# Designing a minibinder against an Sce7726 family protein

The starting design is a 65-residue minibinder that pairs two of its strands with the backbone of its target, an Sce7726 family protein from the Cyanobacteriota/Melainabacteria group. The binder's helix covers a hydrophobic patch, while its last two strands lay nonpolar side chains against target helices.

Target sequence: MEGSFRVDLAVINSRLHGYEIKSFSDNLDRLPSQQLTYSKIFDRMTLVADERHVAKAVEIVPQWWGLISSRTTKGVTVLNEIWPSRQNLDIDPYALSQLLWRDEALDALRQRGLDRGVRTKPRKVIWQALAACFTLEEIRTVIRQKLAGRKNWRRQAYS

Starting binder: MREMTILEYVKEQYGNEPTTIITFYPDGSAYAYFYDEKGNLLSSERVDRFLELKIEGRKVKFAEQ

All structures and outcomes here are computed rather than measured, so real binding may differ. Each candidate makes one or two changes to the best binder so far, called the incumbent.

## 1. Val10 to Trp and Phe24 to Met

Changing Val10 to Trp and Phe24 to Met is a large predicted loss for binding. In the incumbent, Val10 rests against target Leu9 and Tyr19, while Phe24 meets target Val7 and pairs its backbone with Asp8. The candidate cannot be placed reliably on the target. Crowding by tryptophan or loss of the phenyl ring could be responsible.

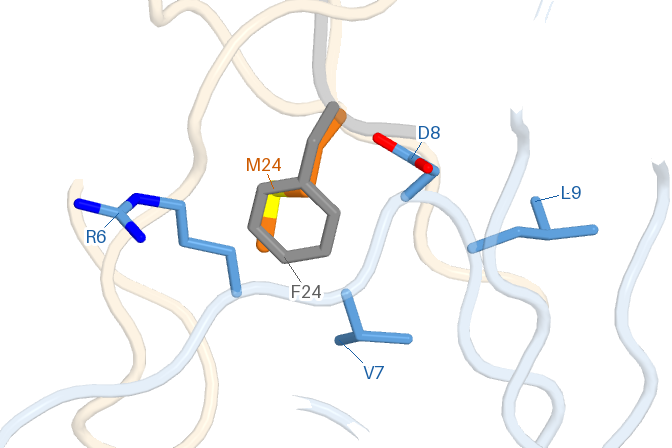
Phe24 to Met, with the old side chain gray, the new one orange, and target Arg6 through Leu9 blue. These views use one predicted model apiece and draw its polar contacts as dashes; the text goes by what most predictions agree on, which may be fewer bonds.

## 2. Gln65 to Met

Carrying Gln65 to Met, the binder is predicted to bind more strongly than the incumbent. Its last residue leaves target Trp101 for Leu147, a plausible partner for a flexible, nonpolar side chain. Binder Glu64 also gains a hydrogen bond to target Trp101, and binder Leu53 reaches target Ile41. The change is kept.

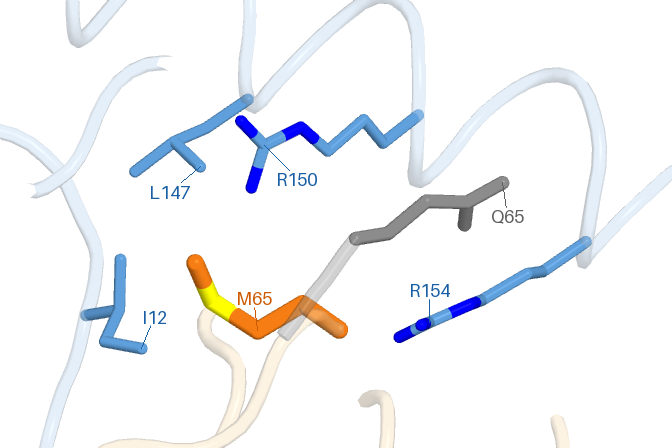
Gln65 to Met, overlaid in the new pose, with target Ile12, Leu147, Arg150 and Arg154.

## 3. Glu52 to Asp and Lys59 to Thr

With Glu52 to Asp and Lys59 to Thr, predicted binding improves. Either acid only grazes target Gln98. Thr59 gives up lysine's contact with target Ser4, retains the backbone hydrogen bond to Phe5 and adds one to Gly3. Threonine favors strands and may extend the pairing, although neither change is tested alone. Both carry forward.

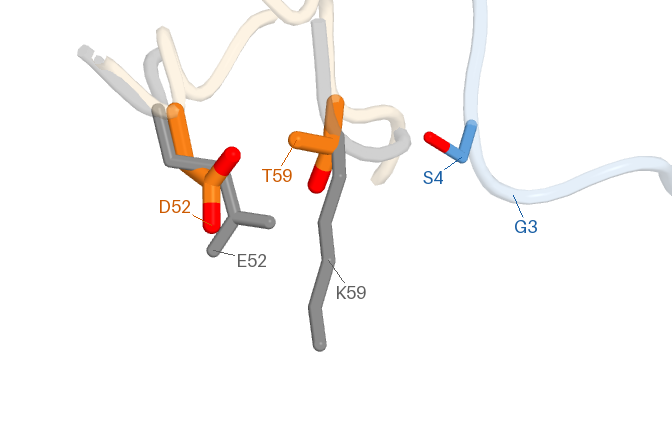
Lys59 to Thr and Glu52 to Asp, with target Gly3 and Ser4.

## 4. Glu56 to Leu

Glu56 to Leu is a computed loss for binding. This loop glutamate, salt-bridged to target Lys40 at the start, now lies near the like-charged target Asp92. Leucine removes that repulsion but settles against target Phe42 as the binder shifts, and binder Tyr25 loses its backbone hydrogen bond to target Arg6. A nonpolar residue here may encourage a poorer placement.

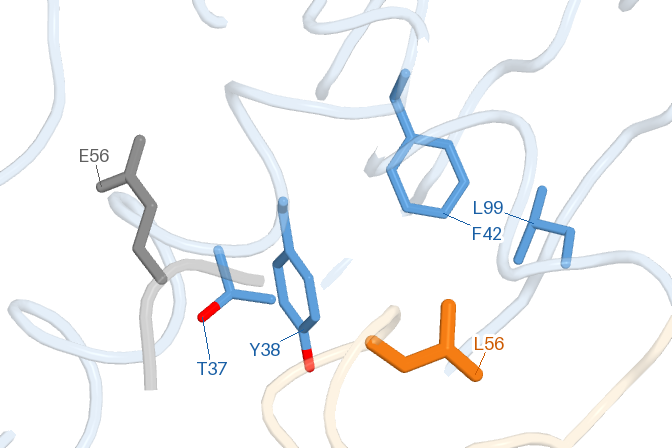
Glu56 to Leu, overlaid in the new pose, with target Thr37, Tyr38, Phe42 and Leu99.

## 5. Glu17 to Ile

Carrying Glu17 to Ile, the candidate is expected to bind much like the incumbent. Isoleucine preserves this loop's contact with target Asn13 but loses both hydrogen bonds to Ser14. Those bonds apparently add little, perhaps because water competes for them. The incumbent stays.

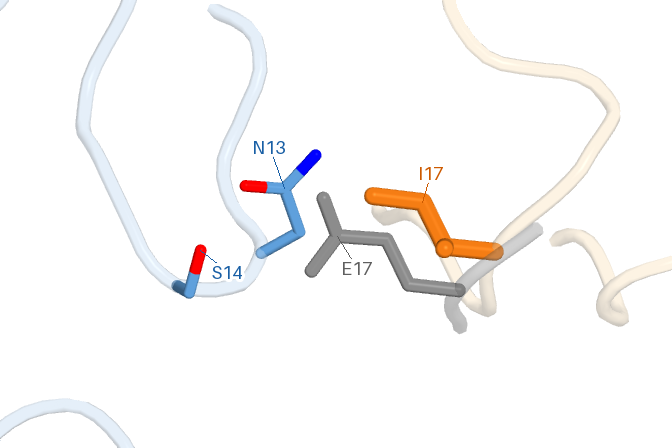
Glu17 to Ile, with target Asn13 and Ser14.

## 6. Glu56 to Trp

With Glu56 to Trp, modelled binding worsens. Tryptophan lies against target Leu99, and the binder moves, separating its Val10 from target Leu9 and its Leu53 from target Ile41. Two differently sized hydrophobic residues have now displaced the binder, suggesting that polarity matters here.

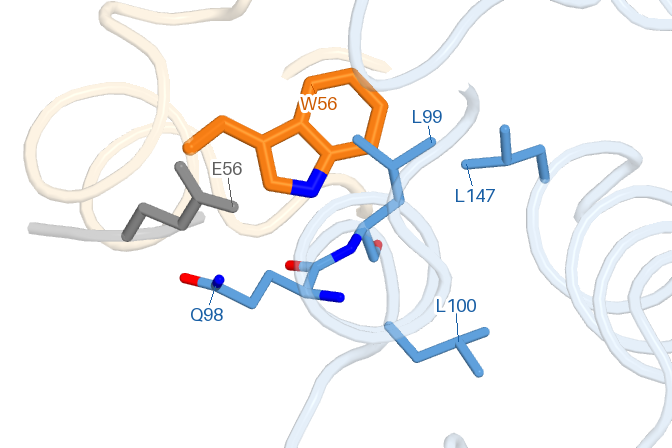
Glu56 to Trp, overlaid in the new pose, with target Gln98, Leu99, Leu100 and Leu147.

## 7. Met65 to Gln

Met65 to Gln is a predicted loss for binding. Methionine, which now contacts target Ile12, gives way to a glutamine that returns to target Trp101. This reversal of candidate 2 supports the inference that the binder's tail benefits from a hydrophobic anchor.

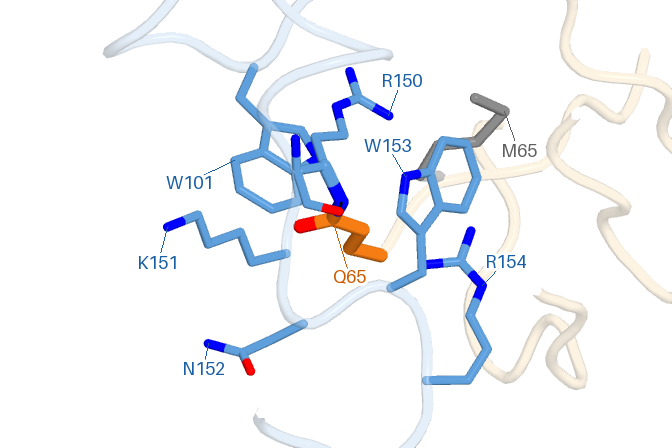
Met65 to Gln, overlaid in the new pose, with target Trp101 and Arg150 through Arg154.

## 8. Leu53 to Phe

Carrying Leu53 to Phe, the binder is predicted to be far weaker than the incumbent. Both side chains touch target Ile41, Gln98 and Leu99, so the partners alone do not explain the drop. The larger, rigid ring may disturb the next binder strand, where Arg58 and Lys61 lose contact with target Thr37 and Arg6, respectively.

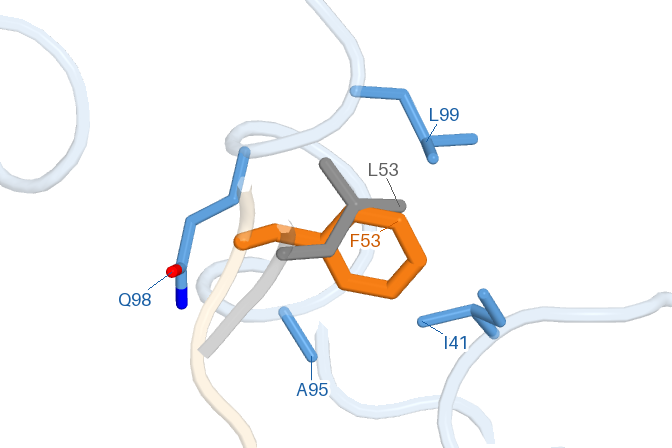
Leu53 to Phe, with target Ile41, Ala95, Gln98 and Leu99.

## 9. Thr23 to Leu and Val60 to Leu

With Thr23 to Leu and Val60 to Leu, computed binding improves. Position 23 stays against target Leu9, now with a wholly nonpolar side chain. Position 60 keeps target Tyr38 and trades Thr37 for Ile41, while binder Met65 gains a backbone hydrogen bond to target Arg154. Either leucine could be improving the hydrophobic fit, and both enter the incumbent.

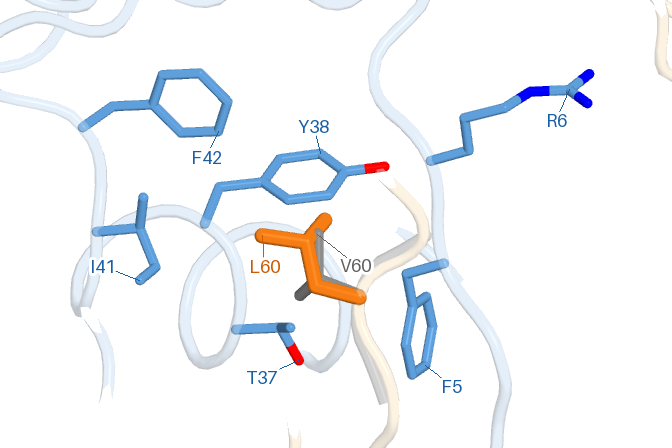
Val60 to Leu, with target Phe5, Thr37, Tyr38, Ile41 and Phe42.

## 10. Leu53 to Lys

Leu53 to Lys is a large loss for predicted binding. Lysine holds none of leucine's contacts with target Ile41, Gln98 and Leu99, probably because a charge is costly to bury there. The binder shifts, pulling its Leu51 off target Leu99 and its Ile55 off target Lys40.

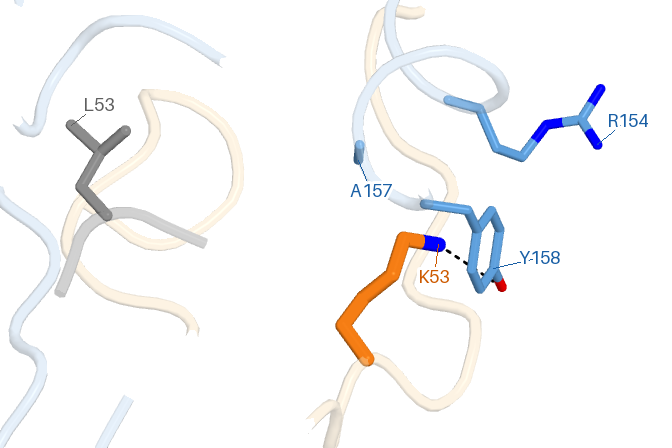
Leu53 to Lys, overlaid in the new pose, with target Arg154, Ala157 and Tyr158.

## 11. Ile21 to Trp

Carrying Ile21 to Trp, the candidate is expected to bind far more weakly than the incumbent. Tryptophan retains target Leu9 and adds Val11, but binder Glu17 loses its hydrogen bonds to target Ser14, and binder Leu53 leaves target Leu99. Since the Ser14 bonds seemed dispensable earlier, wider distortion by the bulky ring is the likelier cause.

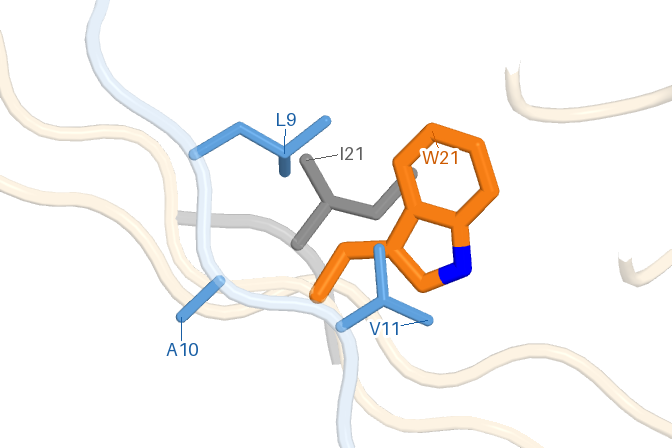
Ile21 to Trp, with target Leu9, Ala10 and Val11.

## 12. Phe34 to Leu

With Phe34 to Leu, predicted binding holds roughly steady. Phenylalanine leans on target Arg155, whereas leucine only brushes Arg154, and binder Met65 loses its backbone hydrogen bond. Both interactions appear to be minor. The change is not adopted.

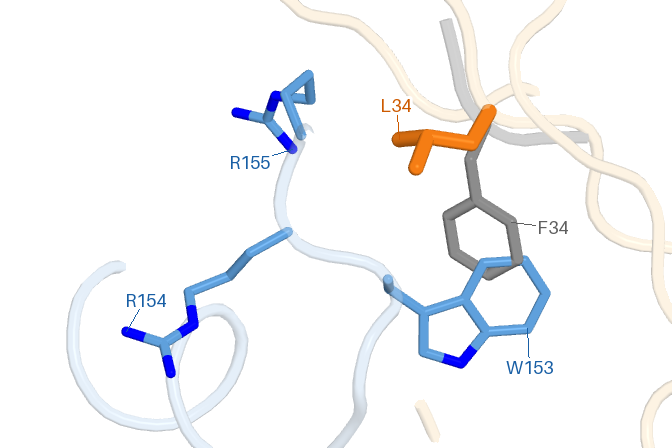
Phe34 to Leu, with target Trp153, Arg154 and Arg155.

## 13. Glu17 to Phe and Glu64 to Met

Changing Glu17 to Phe and Glu64 to Met is a large computed loss for binding. The binder shifts, with Phe17 lacking the bonds to target Ser14 and scarcely reaching Asn13. Met64 merely skims target Trp101, which glutamate both lay against and hydrogen-bonded. Position 17's tolerance of isoleucine casts suspicion on Met64, but phenylalanine may do its own harm.

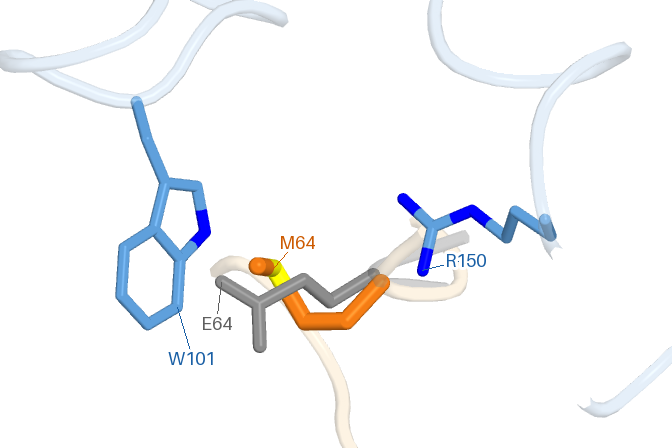
Glu64 to Met, with target Trp101 and Arg150.

## 14. Glu56 to Met and Met65 to Gln

Carrying Glu56 to Met and Met65 to Gln, the binder is predicted to be much weaker than the incumbent. Glu56's salt bridge to target Lys40, present again in this incumbent, disappears along with Met65's contacts to target Ile12 and Arg154. The binder moves, and neither replacement finds a lasting partner. The earlier single changes suggest that both contribute.

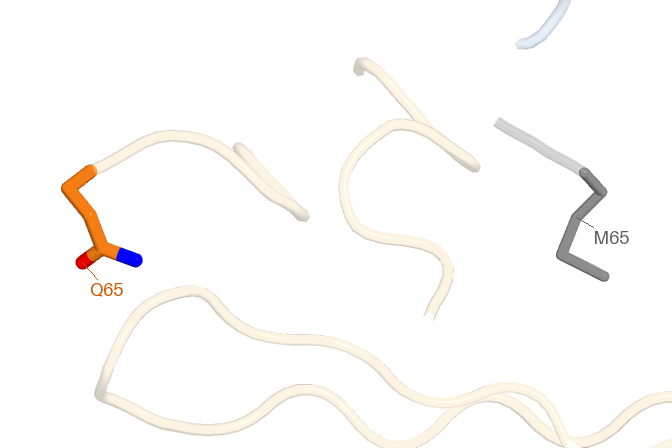
Met65 to Gln, overlaid in the new pose, with no target residue near enough to draw.

## 15. Lys54 to Met and Leu60 to Gly

With Lys54 to Met and Leu60 to Gly, modelled binding worsens. As the binder shifts, position 54 exchanges a backbone hydrogen bond to target Gln98 for contact with Phe42. Glycine gives up leucine's hold on target Tyr38 and Ile41 and may loosen the strand, though the two changes cannot be separated.

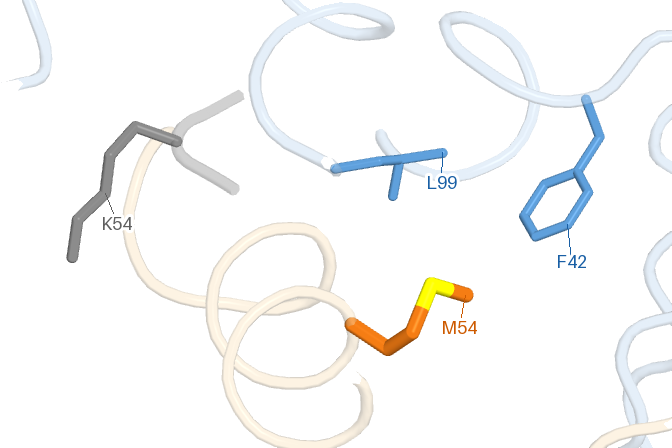
Lys54 to Met, overlaid in the new pose, with target Phe42 and Leu99.

## 16. Asp48 to Glu

Asp48 to Glu is predicted to be about neutral for binding. Neither residue engages the target consistently from this loop, and the charge is unchanged. Binder Leu60 loses contact with target Ile41 at no evident cost. The incumbent stays.

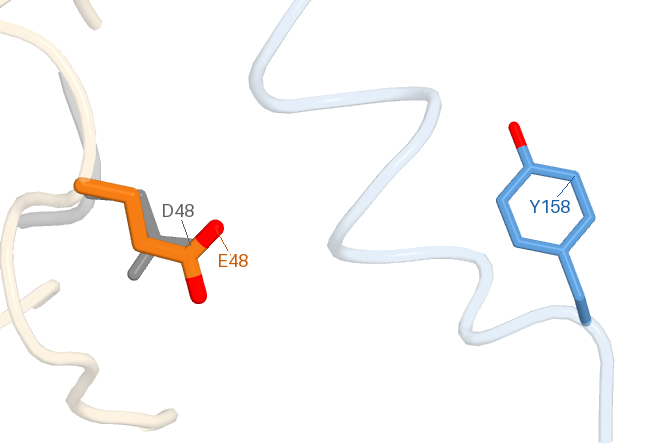
Asp48 to Glu, with target Tyr158.

## What the target wants

The best design is candidate 9, which carries Thr23 to Leu, Glu52 to Asp, Lys59 to Thr, Val60 to Leu and Gln65 to Met. Its interface is confidently modelled, and its predicted binding is far better than the starting design's.

Final binder: MREMTILEYVKEQYGNEPTTIILFYPDGSAYAYFYDEKGNLLSSERVDRFLDLKIEGRTLKFAEM

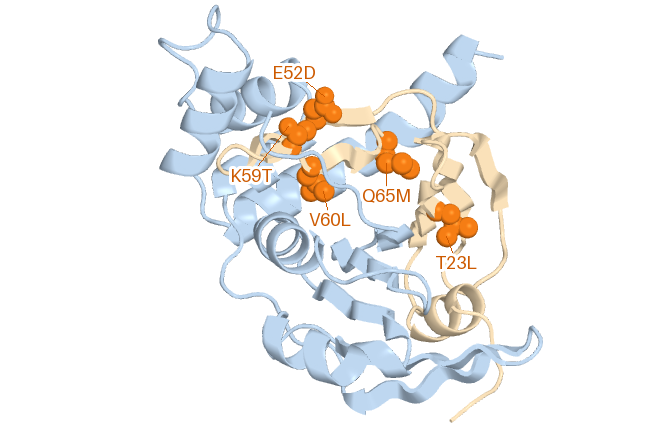
The final complex, with the target pale blue, the binder pale orange, and side chains changed from the start as orange spheres.

The predictions favor a binder whose residues 20, 22 and 24 pair with the backbone of target Ile12, Ala10 and Asp8, and whose residues 59 and 61 pair along target Gly3 to Phe5. Around this framework they favor medium-sized hydrophobic side chains: Ile21 and Leu23 on target Leu9, Leu53 on target Ile41 and Leu99, Leu60 on target Tyr38, and Met65 on target Ile12. Glutamate is preferred at binder position 56, near target Lys40, and less certainly at 64, beside target Trp101.

Binder positions 17, 34 and 48 tolerate the single changes tried. The predictions argue against a ring or a positive charge at 53, tryptophan at 21, hydrophobic residues at 56 and glutamine at 65.